The starting design is a 72-residue helical minibinder that rests its second and third helices against a protein-tyrosine-phosphatase from Pseudomonadota.

Target sequence: MTSAILFVCLGNICRSPAAEGVFRALAPNVRTDSAGTGGWHVGEPPYGAMQGAAQARGVDLSDLRARQFRTDDFTRFDLIIAMDGQNLRDIEALRPKGNATPLRLFTDYAPDAGMDHVPDPYYTRDFDGTLDLIERAARGLCATL

Starting binder sequence: MTELERRAMAFFFELHARGEPLTDEEQGRHMRAFVRRFLAEQGEDPNDTDLVQEHFEVVLMVLFYLRKNYFQ

Modelled complex:
Amino acid sequence: MTSAILFVCLGNICRSPAAEGVFRALAPNVRTDSAGTGGWHVGEPPYGAMQGAAQARGVDLSDLRARQFRTDDFTRFDLIIAMDGQNLRDIEALRPKGNATPLRLFTDYAPDAGMDHVPDPYYTRDFDGTLDLIERAARGLCATL
Amino acid sequence: MTELERRAMAFFFELHARGEPLTDEEQGRHMRAFVRRFLAEQGEDPNDTDLVQEHFEVVLMVLFYLRKNYFQ
Repeated sequence: MTSAILFVCLGNICRSPAAEGVFRALAPNVRTDSAGTGGWHVGEPPYGAMQGAAQARGVDLSDLRARQFRTDDFTRFDLIIAMDGQNLRDIEALRPKGNATPLRLFTDYAPDAGMDHVPDPYYTRDFDGTLDLIERAARGLCATL
Repeated sequence: MTELERRAMAFFFELHARGEPLTDEEQGRHMRAFVRRFLAEQGEDPNDTDLVQEHFEVVLMVLFYLRKNYFQ
């Protein structure tokens, strides 16, 4: 039974906190968290434009703070979700020997979207498009539980 | 190239020249202190979280550029 899910992106200020906020609203019985493969933003709230776009959809991210992904996350969570292929490779590089915790791309849960990653809206400037994809993938993930 | 980008480059070359290994978190703290100082010098509010975050992202892009082209 999947009871704890971790969402991971690079900085933990855009994609993964948005995924955390969206998913925890859909599946409140699942322990949900997010982290970044990089630590430059540790302690920071989500990017202001991402908070604004999420809030417009009724999703409050204001309580979230960036943290760096840790090796013990492989044992603290039942499923780890990466936002893109680079995130997936960086997370996999930290896997302890013998650990089998599932690591999946978030877009695997929205196959009809035709995407192999969640675009980083800091660079695309498309926060709403990123949230649309996140919501689709979150619903798909929720359906598997 | 903007004034922020020019000064960020100089900041990173100076930090790199010190030769101290830094974690991402330690480097982030140095970068944030630099951003706040830059904002204050420009007459902006260094405690404006959104403004700091926006400038920090530009500085972080400069770091990635320098790591790819000049640093290991």

All structures and outcomes here come from computed predictions of the interface, not from measurements.

The interface centers on a target loop bearing Trp40, which is surrounded by binder Asp24, Phe56, Leu60, Leu63 and Phe64. Binder Arg32 hydrogen-bonds to the backbone of this tryptophan and forms a salt bridge with target Glu44. Along helix 3, binder Gln53, Glu57 and Met61 meet target Tyr47, Tyr122 and Tyr123, respectively. Each mutant is compared with the parent sequence, meaning the best design at that point, and a replacement is kept only where stated.

## Mutant 1: L63F

Predicted binding with L63F worsens. Leu63, in binder helix 3, lies against target Trp40, whereas the mutant cannot be placed reliably on the target. The larger, flatter phenylalanine may not fit the space beside the indole ring.

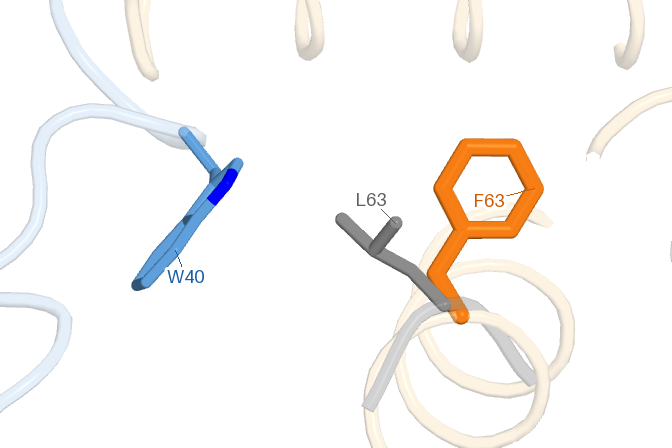
L63F beside target Trp40, with the old side chain in gray, the new one in orange and the target in blue. Each close-up shows one of several predicted models, with close polar atoms joined by dashes; some don't hold up in repeat predictions, and the text doesn't count them.

## Mutant 2: M61S

Following M61S, the binder is predicted to bind about as strongly as before. Helix 3 gives up the methionine's packing against target Tyr123, while the serine and binder Glu57 gain hydrogen bonds to target Tyr122. The polar gains may offset the lost nonpolar contact.

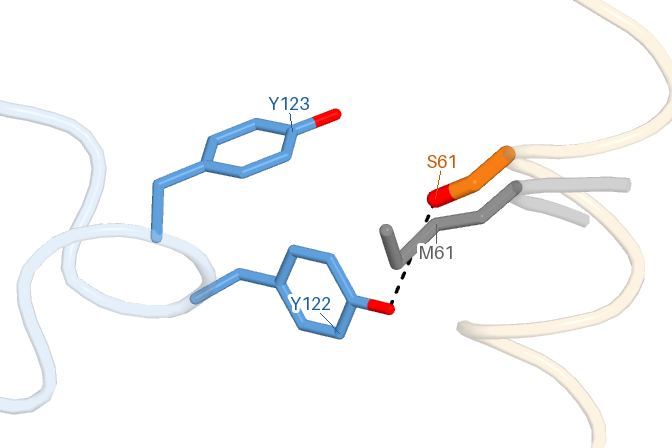
M61S with target Tyr122 and Tyr123.

## Mutant 3: E25F

Following E25F, computed binding is greatly reduced. Glu25, in binder helix 2, rests on target Val42. Phenylalanine might seem a natural partner for valine, but no dependable complex emerges, suggesting that the ring is too bulky or that the carboxylate matters.

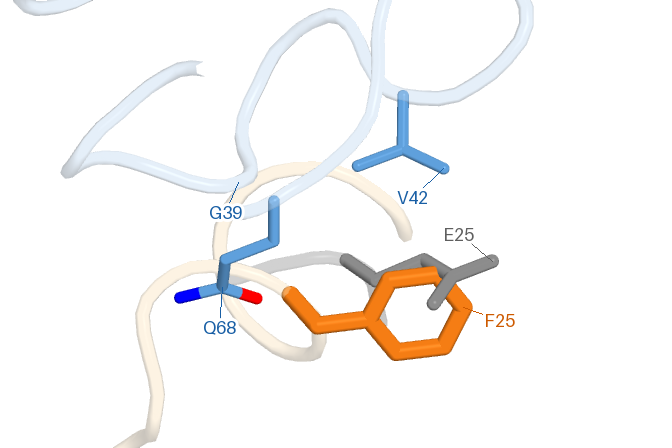
E25F with target Gly39, Val42 and Gln68.

## Mutant 4: E25Y

With E25Y, the binder is expected to rank below the parent sequence. Tyrosine replaces the glutamate that touches target Val42, and the binding geometry becomes uncertain. Its hydroxyl may explain why the penalty is milder than with phenylalanine.

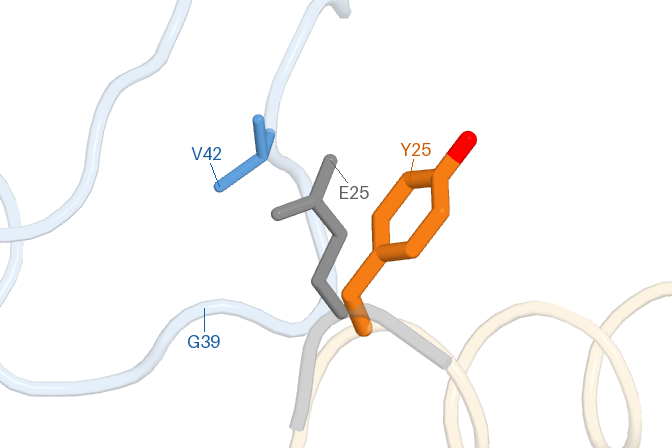
E25Y with target Gly39 and Val42.

## Mutant 5: F64Q

If F64Q is made, the binder is predicted to bind worse. Phe64, in binder helix 3, contacts target Leu10 and Trp40, while the mutant has no well-defined placement. A polar amide is probably a poor match for this hydrophobic patch.

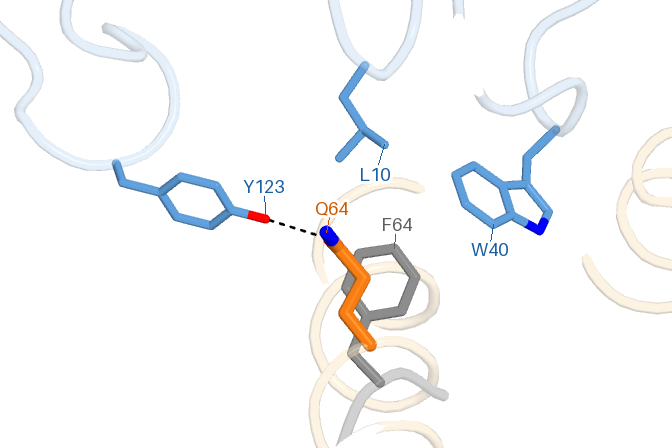
F64Q with target Leu10, Trp40 and Tyr123.

## Mutant 6: F64A

Modeled binding with F64A worsens sharply. Only a methyl group remains in place of the side chain that reaches target Leu10 and Trp40, and no reliable complex is found. The steeper loss than with glutamine suggests that side-chain volume counts here.

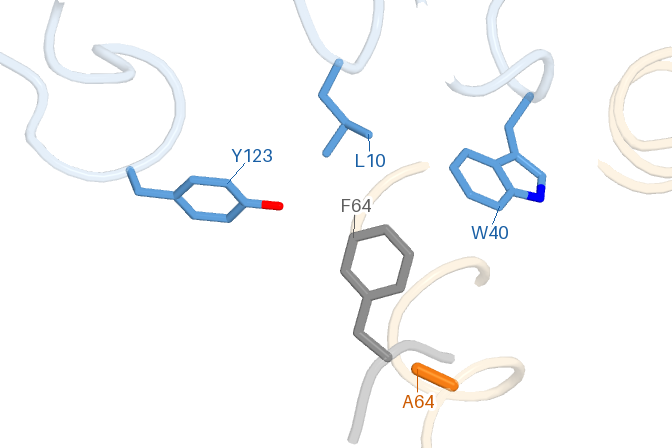
F64A with target Leu10, Trp40 and Tyr123.

## Mutant 7: D24V

Following D24V, the binder is predicted to bind far more weakly. Asp24, in binder helix 2, hydrogen-bonds to the backbone of target Gly39 and nestles against that residue and Trp40. The mutant's contacts are uncertain, but a valine side chain cannot supply this bond, which plausibly explains the loss.

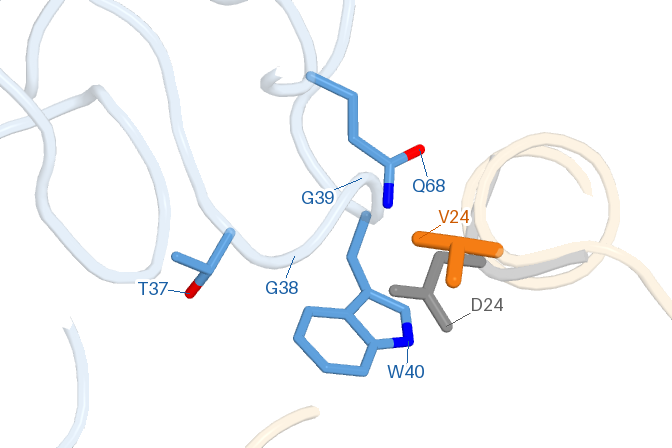
D24V laid onto the earlier design's pose, with target Thr37, Gly38, Gly39, Trp40 and Gln68.

## Mutant 8: E54R

Following E54R, computed binding is essentially unaltered. Glu54, in binder helix 3, only grazes target Tyr122, and the arginine similarly skims target Tyr47. The position seems too peripheral for a charge reversal to matter.

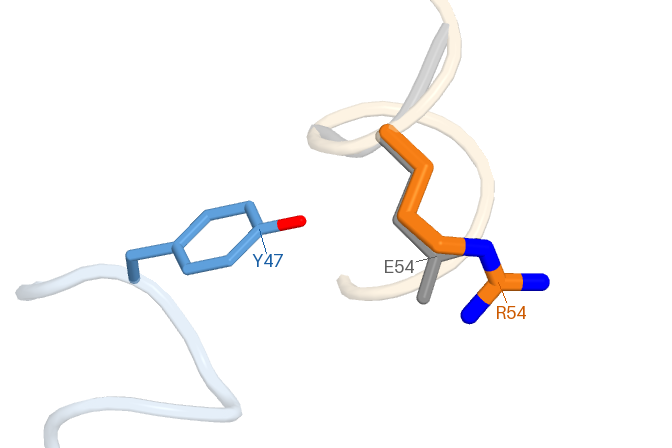
E54R with target Tyr47.

## Mutant 9: V58I

With V58I, the binder is expected to rank alongside the parent sequence. Both residues make only marginal contact from helix 3 to target Tyr122, so the extra carbon probably buries little surface.

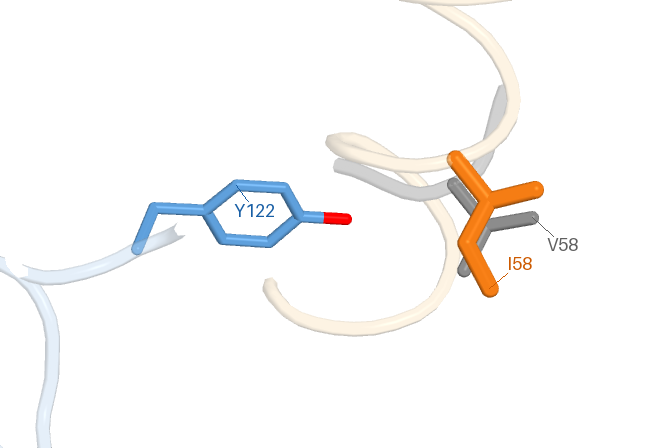
V58I with target Tyr122.

## Mutant 10: D24E

If D24E is made, the binder is predicted to bind better. Glutamate preserves the hydrogen bond to the target Gly39 backbone and the packing with Gly39 and Trp40, and adds a hydrogen bond to target Gln68. Unlike valine, it retains the carboxylate, and its longer reach may be the advantage. D24E enters the parent sequence.

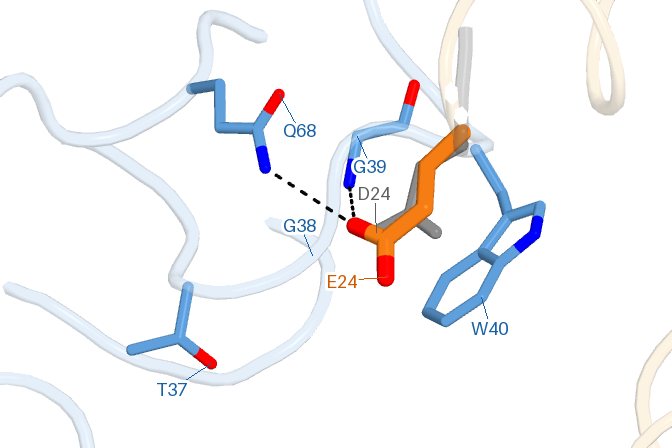
D24E with target Thr37, Gly38, Gly39, Trp40 and Gln68.

## Mutant 11: F56L

Predicted binding with F56L deteriorates severely. Phe56, in binder helix 3, sits against target Trp40 and His41, whereas the leucine mutant finds no convincing fit. Hydrophobicity alone seems insufficient, and these target rings may need a broad aromatic partner.

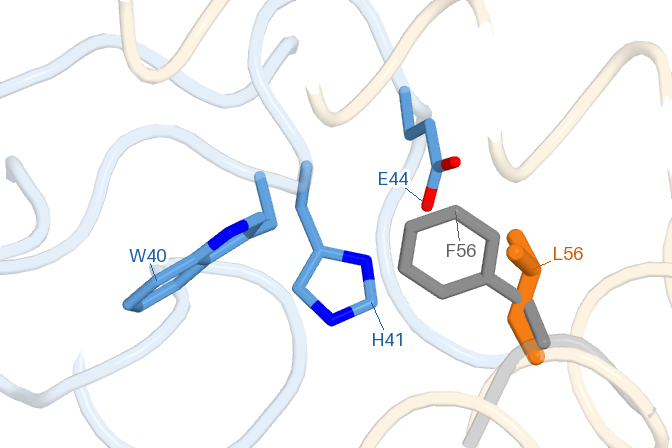
F56L laid onto the earlier design's pose, with target Trp40, His41 and Glu44.

## Mutant 12: E25L

Following E25L, the binder is predicted to bind much more weakly. The glutamate's contact with target Val42 gives way to an uncertain arrangement. Since leucine suffers as well as the aromatics, ring bulk is unlikely to be the whole cause. Charge or polarity may matter, though the contacts do not show why.

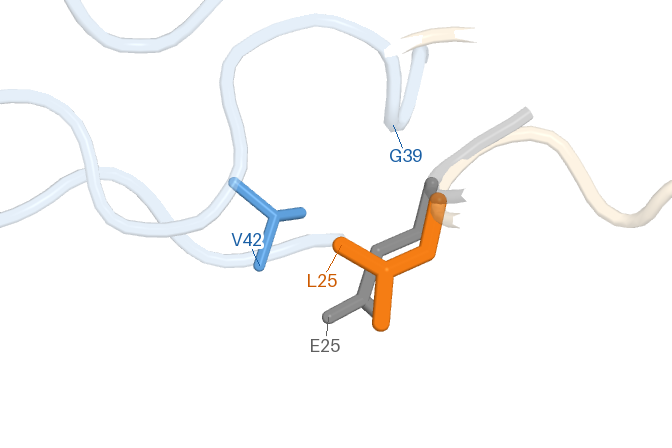
E25L laid onto the earlier design's pose, with target Gly39 and Val42.

## Mutant 13: D50N

Following D50N, computed binding is enhanced. This helix 3 position merely brushes target Gly48 before and after, and binder Glu57 loses its hydrogen bond to target His41, so the contacts do not explain the gain. Removing a negative charge may suit a target surface that includes Glu44. D50N is carried forward with D24E.

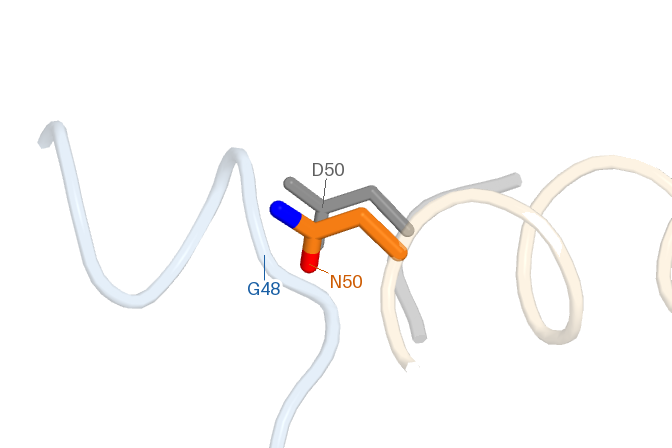
D50N with target Gly48.

## Mutant 14: E57H

With E57H, the binder is expected to rank above the parent sequence. Both side chains reach from helix 3 to lie against target Tyr122. The glutamate no longer bonds to target His41, and a largely neutral imidazole may suit the tyrosine ring better than an unpaired carboxylate does. E57H joins the parent sequence.

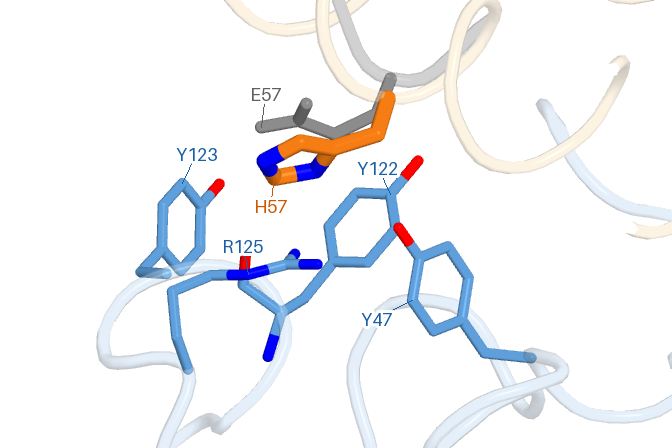
E57H with target Tyr47, Tyr122, Tyr123 and Arg125.

## Mutant 15: F64W

If F64W is made, the binder is predicted to bind about equally well. Tryptophan keeps the phenylalanine's contact with target Trp40 and adds a hydrogen bond to target Tyr123, while binder Gln27 gains packing against Trp40. These additions bring no clear benefit. Taken with the glutamine and alanine mutants, this suggests that a large aromatic surface is the main requirement.

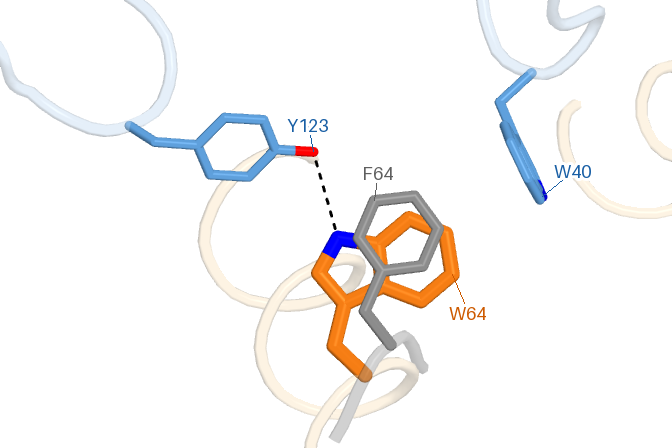
F64W with target Trp40 and Tyr123.

## Mutant 16: G28I

Modeled binding with G28I falls steeply. Gly28, in binder helix 2, lies just within reach of target Trp40, and the mutant cannot be positioned with any certainty. A branched side chain probably crowds the space that lets the helix approach the loop.

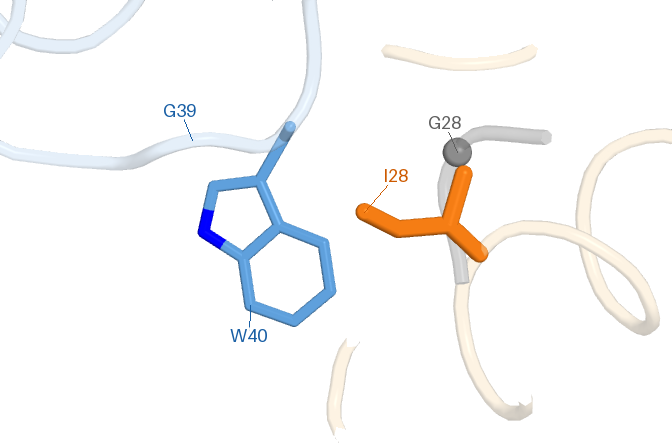
G28I with target Gly39 and Trp40.

## Mutant 17: Q53D

Following Q53D, the binder is predicted to bind far more weakly. In the parent sequence, Gln53 of helix 3 hydrogen-bonds to the backbone of target Pro45, Pro46 and Gly48 and leans on Tyr47. Aspartate keeps the tyrosine contact but loses those bonds and puts a negative charge near target Glu44. These costs apparently outweigh gains elsewhere, where binder Glu24 recovers a bond to target Gln68 and binder Arg67 meets target Trp40.

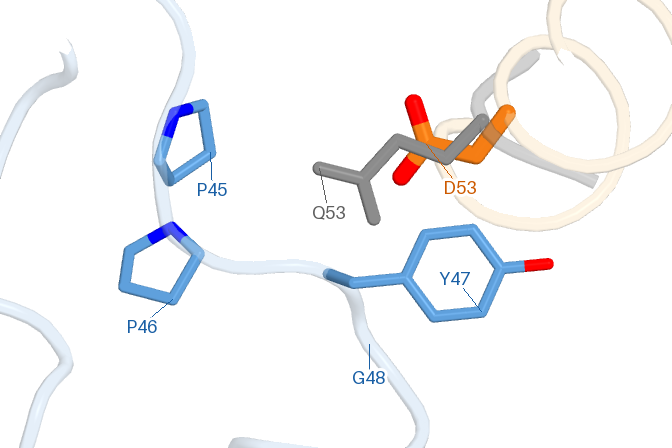
Q53D with target Pro45, Pro46, Tyr47 and Gly48.

## The final design

The best design is D24E+D50N+E57H, which has a confidently modeled interface and is predicted to bind far better than the starting design.

Final binder sequence: MTELERRAMAFFFELHARGEPLTEEEQGRHMRAFVRRFLAEQGEDPNDTNLVQEHFHVVLMVLFYLRKNYFQ

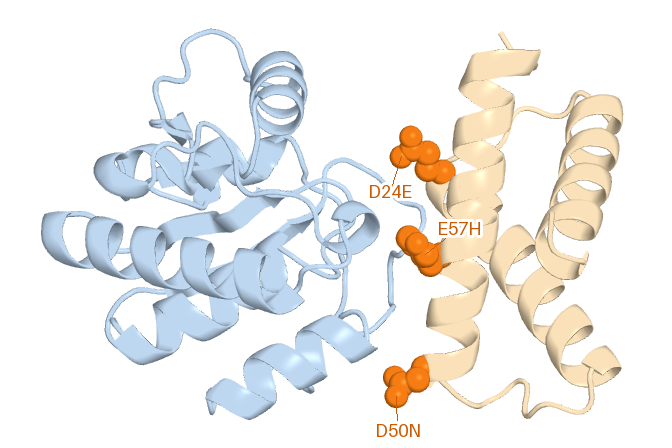
The whole final complex, with the target in pale blue, the binder in pale orange and the side chains of D24E+D50N+E57H as orange spheres.

## What the target wants from a binder

The predictions favor a close-fitting hydrophobic enclosure around target Trp40. On the binder, this means phenylalanine rather than leucine at 56, leucine rather than phenylalanine at 63, and a large aromatic at 64, where glutamine and alanine fare poorly. Glycine at 28 appears to leave necessary room. Binder Leu60 and Arg32 contact this loop in both the starting and final designs, although neither is tested by replacement.

Around this core, the predictions favor polar side chains that reach the target's backbone, namely glutamate at binder position 24 and glutamine at 53. The Glu24 bond to target Gly39 persists in the final model, while its bond to Gln68 does not and is thus a doubtful basis for design. Glutamate is also preferred at binder position 25, asparagine over aspartate at 50, and histidine over glutamate at 57, beside target Tyr122.

The replacements tried at binder positions 54, 58 and 61 make little predicted difference. Those to avoid put hydrophobic residues at 24 or 25, bulk at 28, a short acid at 53, or a nonaromatic side chain at 56 or 64.